Scientist: The target is the ubiquitin-like modifier HUB1 from Hypocreales: MIIVHVNDRLGTKSAIPCLPSDTVGQFKLMIAARIGREAGQIMLRRQGERPFKDHITLEDYGISNGVQLDLEVDTGD

The starting binder is a nanobody: QLQLVESGGGLVQAGGSMRLSCAASRNVADYLMGWHRQAPGKQRELVAKILNGVAGYADSVKGRFTISRDNTKNTVYLQMNSLKVEDTAVYYCAAWDFSPEGEYWGQGTQVTVSS

Here is the predicted structure of the unmutated complex.
Amino acid sequence: MIIVHVNDRLGTKSAIPCLPSDTVGQFKLMIAARIGREAGQIMLRRQGERPFKDHITLEDYGISNGVQLDLEVDTGD
Amino acid sequence: QLQLVESGGGLVQAGGSMRLSCAASRNVADYLMGWHRQAPGKQRELVAKILNGVAGYADSVKGRFTISRDNTKNTVYLQMNSLKVEDTAVYYCAAWDFSPEGEYWGQGTQVTVSS
Repeated sequence: MIIVHVNDRLGTKSAIPCLPSDTVGQFKLMIAARIGREAGQIMLRRQGERPFKDHITLEDYGISNGVQLDLEVDTGD
Repeated sequence: QLQLVESGGGLVQAGGSMRLSCAASRNVADYLMGWHRQAPGKQRELVAKILNGVAGYADSVKGRFTISRDNTKNTVYLQMNSLKVEDTAVYYCAAWDFSPEGEYWGQGTQVTVSS
């Protein structure tokens, strides 16, 4: 188990328990469930990088315990 | 404070099935609920988690274990099928409220899988 910290544009931080073997898509489903959004409405990235691809695992992106990620919510306009 | 009590553990033959229950002392609908296990001399590992109907599993149990919850009973379940001797461990129910200090643990229930 690892704890990944997710920061939104409003400065809210969440400590999310997850598995290194989770895909980004599975991780996004969990975040979407927490915030009441659909997974397709959210994007995750490390600072200065492109958004993560859904089918790649957290561990394959080198996301380890204590890593901070940026959360963006797209309203689809 | 939130209390978690596991039940349903025991002895089962390899290839068998067992269902664990975790009763919470209050509503846990907004918590991420999970099952961990710890074999003797090993570190505790997360095997299954659930939030609002979204479940995730460790690779070692995928396709064999199913986590579910009944919010009307404040209860979380772990259905374990096709059990292996390697699944022998103390199983712990846990809850997280997404704060750094918001984790809660049960006392555990023993699962022993014999060959």

How does it sit on the target?

Colleague: The structures are predictions, and every change in binding is computed from them rather than measured. Numbering is sequential along each chain, with no antibody scheme applied.

The binder's L32, in CDR1, rests on target P17, and its framework L46 lies against target M1 and L19. In CDR2, K49 forms a salt bridge with target D22 and touches M30, L51 covers target A33 and R34, N52 hydrogen-bonds to the backbone of target A33, and V54 meets target L29 and M30. In CDR3, W96 contacts target M1 and P17, while F98 lies against target I16 and R34 and makes a backbone-to-backbone hydrogen bond with A15.

Scientist: What does the first step, L51->F/S99->G, do?

Colleague: Binder L51 sits on target A33 and R34, while S99 only grazes target A15. The variant ranks far lower than the start, our baseline, and has no reliable pose. The ring may be too bulky, or glycine may loosen CDR3; the pair cannot tell us which.

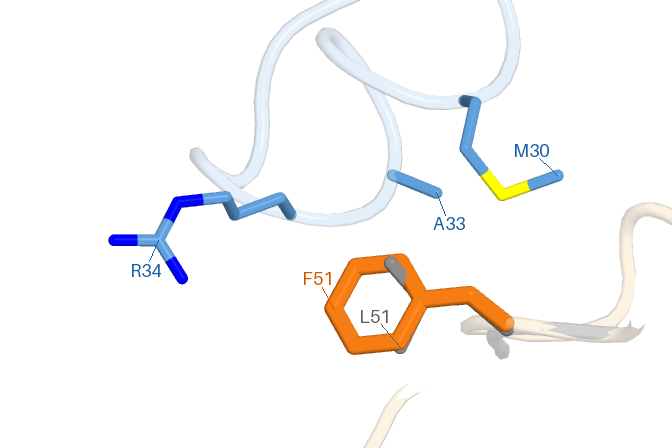
L51->F laid onto the earlier pose, with the old side chain gray, the new one orange and target M30, A33 and R34 blue. In every panel, a dashed line is a polar contact in that particular model; only those that persist from model to model count as bonds in the text.

Scientist: And L32->F/W96->I?

Colleague: Both binder residues touch target P17, and W96 also reaches M1. This ranks far lower, with no dependable placement on the target. Enlarging one side chain while shrinking the other may spoil the fit around the proline.

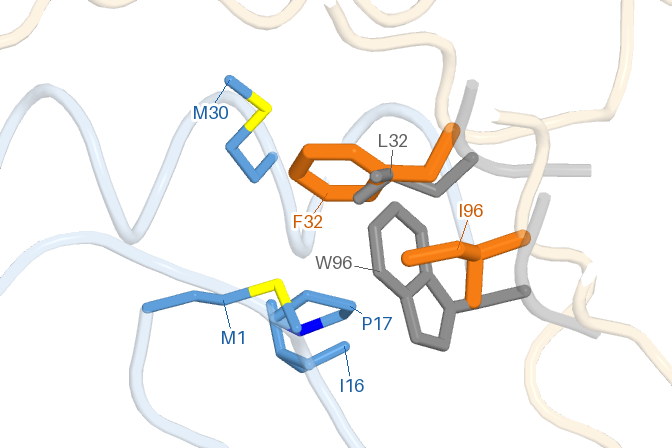
L32->F/W96->I with target M1, I16, P17 and M30.

Scientist: What about D97->R in CDR3?

Colleague: Binder D97 has no lasting contact with the target. The substitution ranks far lower, and the pose becomes uncertain. Contacts don't explain that, though reversing a charge between W96 and F98 might disturb the loop that presents them.

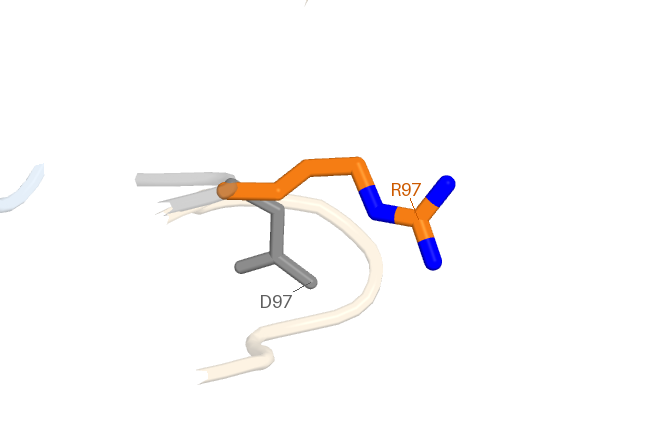
D97->R laid onto the earlier pose, with no target residue close enough to draw.

Scientist: How does V54->I fare?

Colleague: The valine lies against L29 and M30 on the target's helix. Isoleucine ranks lower. It keeps M30 but loses L29, although binder N52 gains packing against target A33. The extra carbon seems to alter how CDR2 sits on the helix.

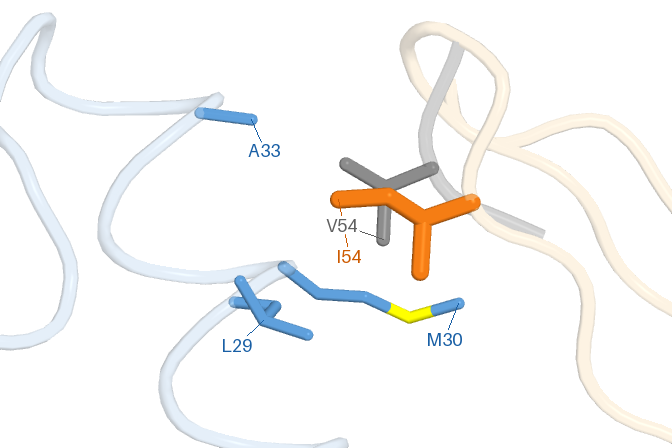
V54->I with target L29, M30 and A33.

Scientist: What happens with L32->M/G53->D?

Colleague: Binder L32 touches target P17, and G53, in CDR2, has no regular partner. The pair ranks higher and becomes the baseline. M32 keeps P17 and also reaches target M30, while D53 makes no stable contact. A flexible methionine bridging strand and helix is a plausible reason, but an indirect contribution from D53 remains possible.

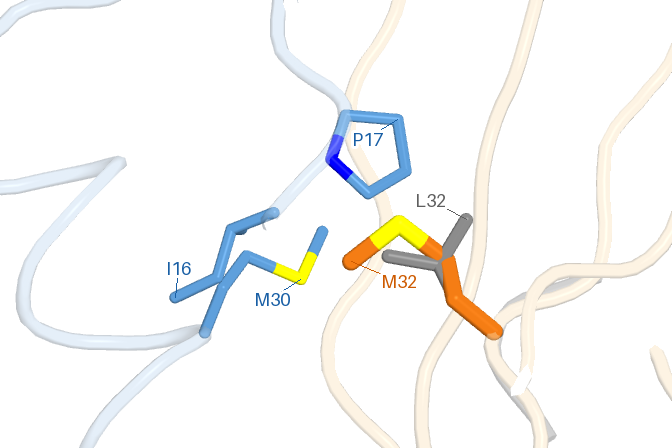
L32->M with target I16, P17 and M30.

Scientist: And E103->M on that baseline?

Colleague: Binder E103, in CDR3, just brushes target M1. The result ranks lower. M103 settles against M1, while binder W96 leaves M1, contacts target I3 and A15, and hydrogen-bonds to the A15 backbone. Perhaps that rearrangement has a cost, but the contacts alone don't account for the drop.

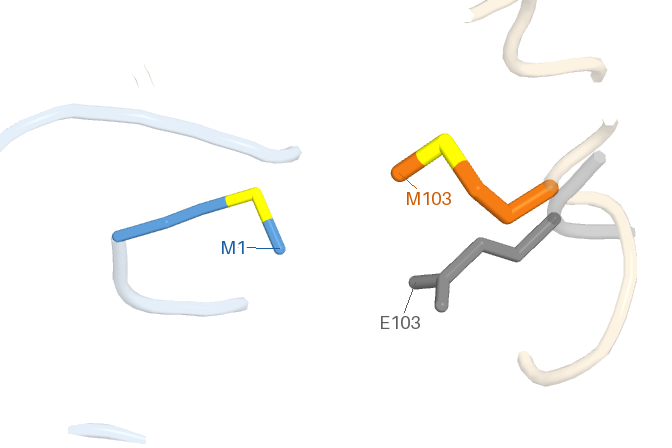
E103->M with target M1.

Scientist: What comes of M32->L/F98->M?

Colleague: Binder M32 spans target P17 and M30; F98 covers target I16 and R34 and pairs its backbone with A15. Together the substitutions rank far lower, and no convincing pose emerges. Losing the broad aromatic surface at 98, methionine's reach at 32, or both could be responsible.

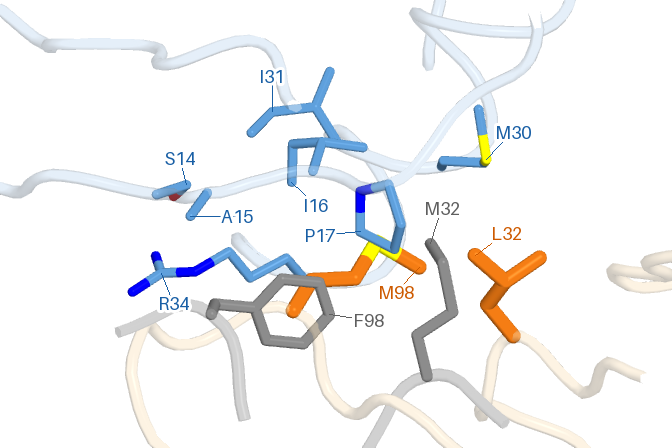
M32->L/F98->M with target S14, A15, I16, P17, M30, I31 and R34.

Scientist: How about L51->M/A58->F?

Colleague: In this baseline, binder L51 contacts target M30, A33 and R34, and binder A58 skims target L19. The variant ranks lower. M51 retains only R34, and F58 still hardly reaches L19. Branched leucine probably fits the helix better, and the added ring offers little in return, though neither substitution is tested alone.

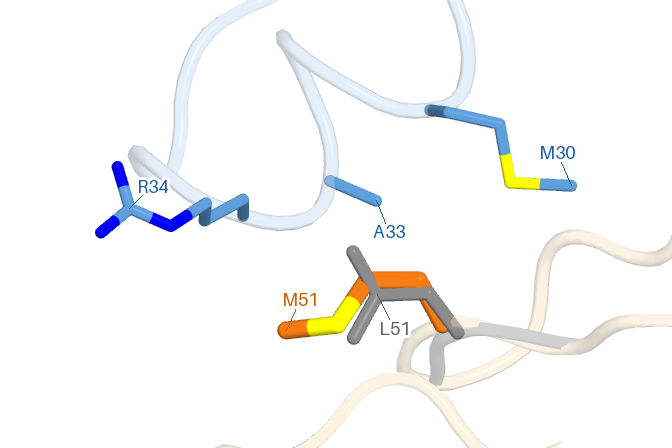
L51->M with target M30, A33 and R34.

Scientist: What does N52->R/W96->L give?

Colleague: Binder N52 hydrogen-bonds to the backbone of target A33, and W96 rests on target M1 and P17. This step ranks far lower and leaves the binder without a trustworthy pose. Leucine may be too small to stand in for tryptophan, but the arginine could also contribute.

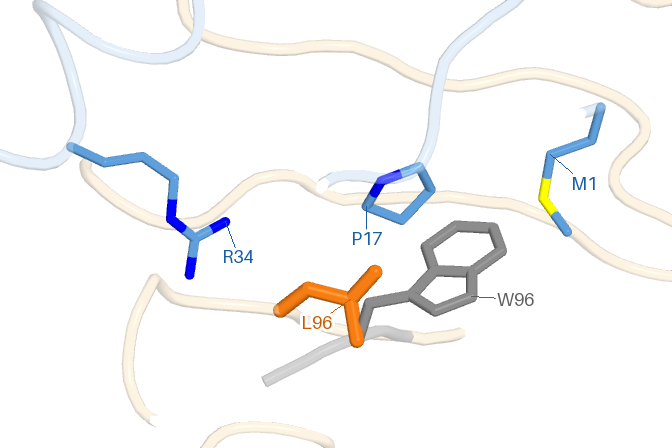
W96->L with target M1, P17 and R34.

Scientist: And the combination M32->L/N52->R?

Colleague: Beforehand, binder M32 touches target P17 and M30, and N52 has its bond to target A33. The combination ranks lower. L32 reaches only P17, and R52 leans on A33 without the hydrogen bond; either substitution may matter. Because a pose survives here, F98->M and W96->L look like the main causes of the larger drops in the previous two steps.

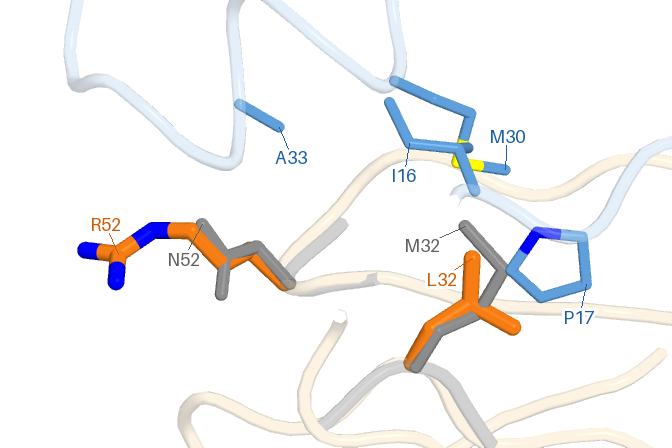
M32->L/N52->R with target I16, P17, M30 and A33.

Scientist: Where does N52->D/F98->V land?

Colleague: Binder N52 bonds to the backbone of target A33, while F98 lies across target I16 and R34 and shares a backbone hydrogen bond with A15. The variant ranks far lower, and its placement is too uncertain to read contacts from. Aspartate cannot donate a side-chain hydrogen bond as asparagine can, and valine covers much less surface than phenylalanine. Both variants lacking F98 lose their pose, which points toward the ring without isolating it.

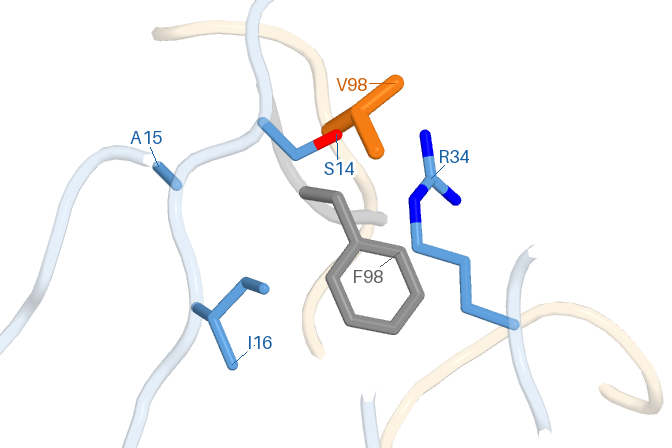
F98->V laid onto the earlier pose, with target S14, A15, I16 and R34.

Scientist: What about M32->F by itself?

Colleague: The methionine bridges target P17 and M30. With phenylalanine, the design ranks far lower. F32 touches the same two residues, so its partners don't explain the result. I suspect a rigid ring fits poorly where a slender chain can adapt, which would also agree with the L32->F/W96->I step.

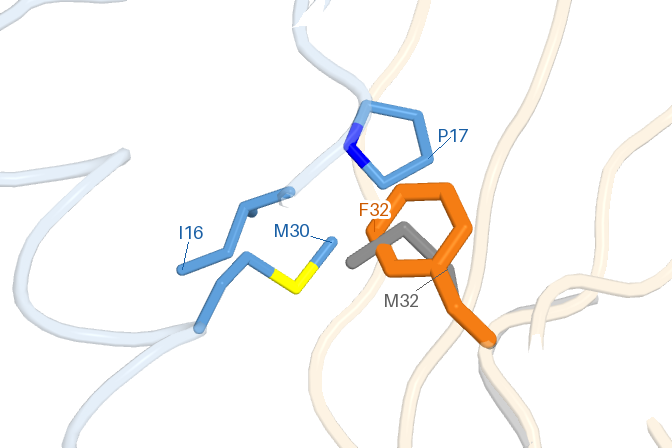
M32->F with target I16, P17 and M30.

Scientist: What is the effect of A55->T?

Colleague: Binder A55, in CDR2, makes only glancing contact with target M30. Threonine ranks about level, so the baseline keeps alanine. T55 is just as loosely in touch with M30, suggesting that this position lies at the rim of the interface, where a modest addition makes little difference.

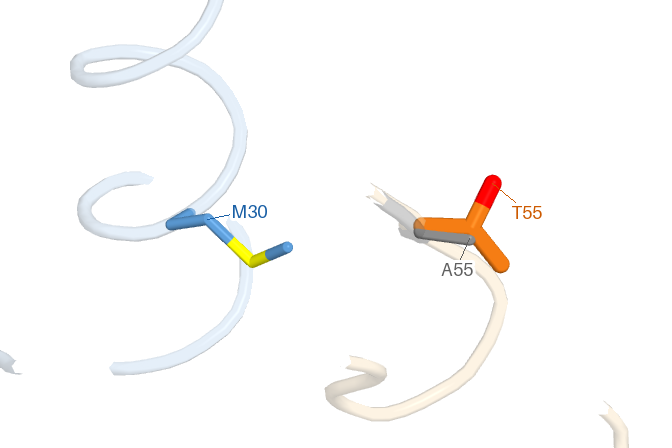
A55->T with target M30.

Scientist: And N52->G/G102->E?

Colleague: Binder N52 has its hydrogen bond to the backbone of target A33, and G102, in CDR3, has no consistent partner. This pair ranks higher and is carried forward as the baseline. Neither new residue makes lasting contact with the target, but the interface shifts. Binder W96 trades target M1 for I3 and hydrogen-bonds to the backbone of target A15, while F98 gives up its own bond to A15 and M32 loses target M30. Glycine may relax CDR2, or glutamate may restrain CDR3; the credit can't be divided. Either way, the N52 hydrogen bond appears dispensable.

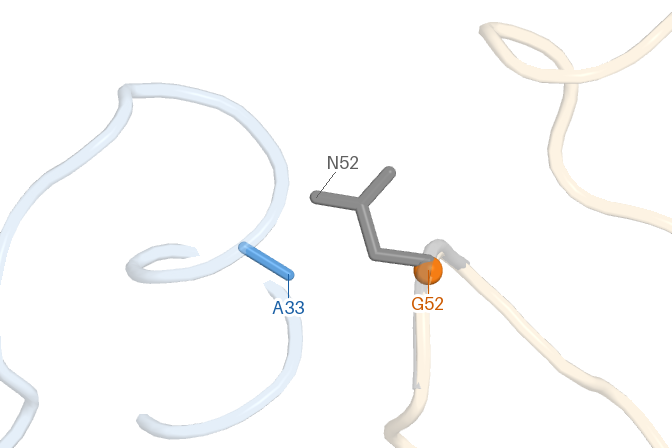
N52->G with target A33.

Scientist: How does V54->W/W96->Y compare?

Colleague: Binder V54 sits against target L29 and M30, and W96 now touches target I3 and P17 and bonds to the A15 backbone. The design ranks far lower, with no settled pose. Tryptophan probably crowds a spot where even isoleucine is unfavorable, and tyrosine may not match the shape or hydrogen-bond geometry of W96. Either could be enough.

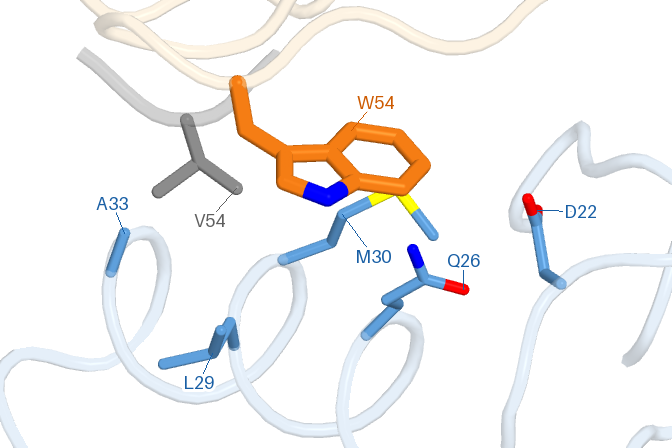
V54->W with target D22, Q26, L29, M30 and A33.

Scientist: What does A55->T do on this baseline?

Colleague: The alanine still only skims target M30. Again the rank is essentially unchanged, and the substitution isn't kept. T55 remains at the edge of M30, and although binder M32 regains its contact with that residue, no clear benefit follows. That contact alone seems not to be decisive.

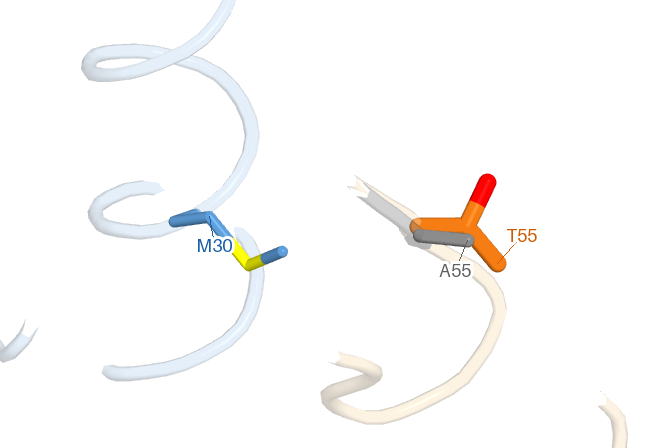
A55->T with target M30.

Scientist: And E103->M on this baseline?

Colleague: Binder E103 scarcely meets target M1, as before. This time the substitution ranks higher and joins the baseline. M103 lies against M1, and binder M32 recovers target M30. The difference may lie with binder W96. In the earlier step it gives up M1 as methionine arrives, whereas here it has already moved toward target I3, so methionine can cover a vacant hydrophobic surface that suits it better than charged glutamate.

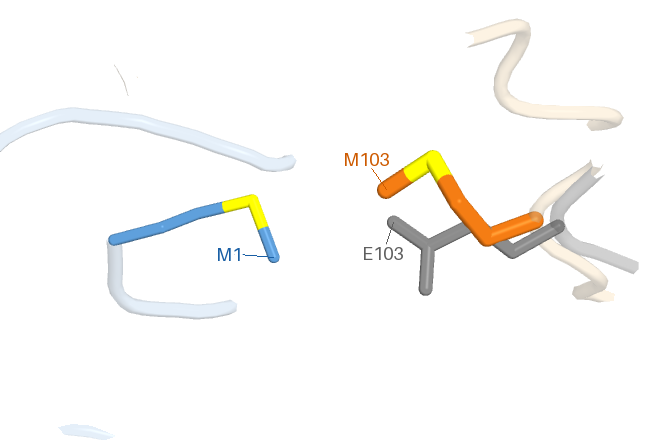
E103->M with target M1.

Scientist: What happens with L51->N?

Colleague: The leucine covers A33 and R34 on the target's helix. Asparagine ranks far lower. N51 touches target M30 and hydrogen-bonds to its backbone, but no longer rests on A33 or R34, and binder W96 loses target I3. The new polar bond apparently cannot replace leucine's nonpolar fit along the helix.

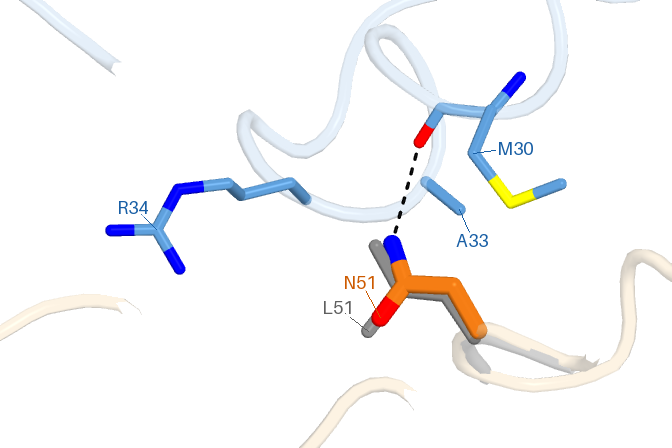
L51->N with target M30, A33 and R34.

Scientist: Which design is best overall?

Colleague: It carries L32->M/N52->G/G53->D/G102->E/E103->M, ranks far higher than the start and has a confidently predicted interface. Its sequence is: QLQLVESGGGLVQAGGSMRLSCAASRNVADYMMGWHRQAPGKQRELVAKILGDVAGYADSVKGRFTISRDNTKNTVYLQMNSLKVEDTAVYYCAAWDFSPEEMYWGQGTQVTVSS

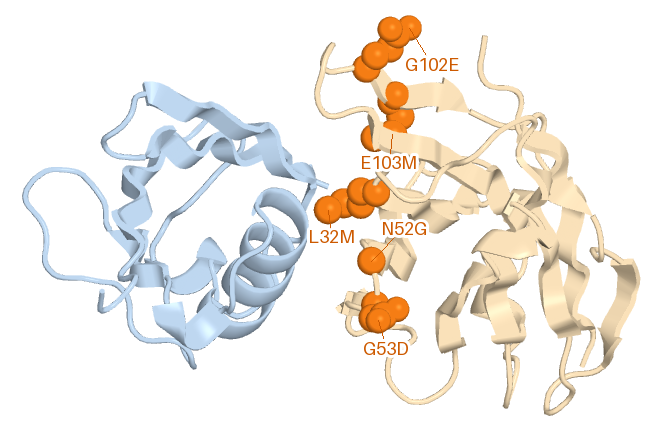
The whole final complex, with the target pale blue, the binder pale orange and the side chains that differ from the start as orange spheres.

Scientist: So what does this target want from a binder?

Colleague: The predictions favor closely fitted, mostly hydrophobic cover of its strands and helix. On the strands, binder W96 lies over target I3, A15 and P17 and bonds to the A15 backbone, with binder E101 also touching A15. Aromatic F98 links target I16 to R34, and flexible M32 links target P17 to M30. Along the helix, the preference is for leucine at binder position 51 and compact valine at 54. Binder K49's salt bridge to target D22 and L46's contacts with target M1 and L19 persist, though no step tests them. Methionine at 103 is favored on the baseline where W96 has already left M1. Binder G52, D53 and E102 arrive in paired substitutions and lack regular contacts, so their individual value is uncertain.

The predictions argue against a ring at 32, a polar residue at 51, extra bulk at 54 and arginine in place of D97. They also disfavor every variant that shrinks W96 or F98, although each of those carries a second substitution.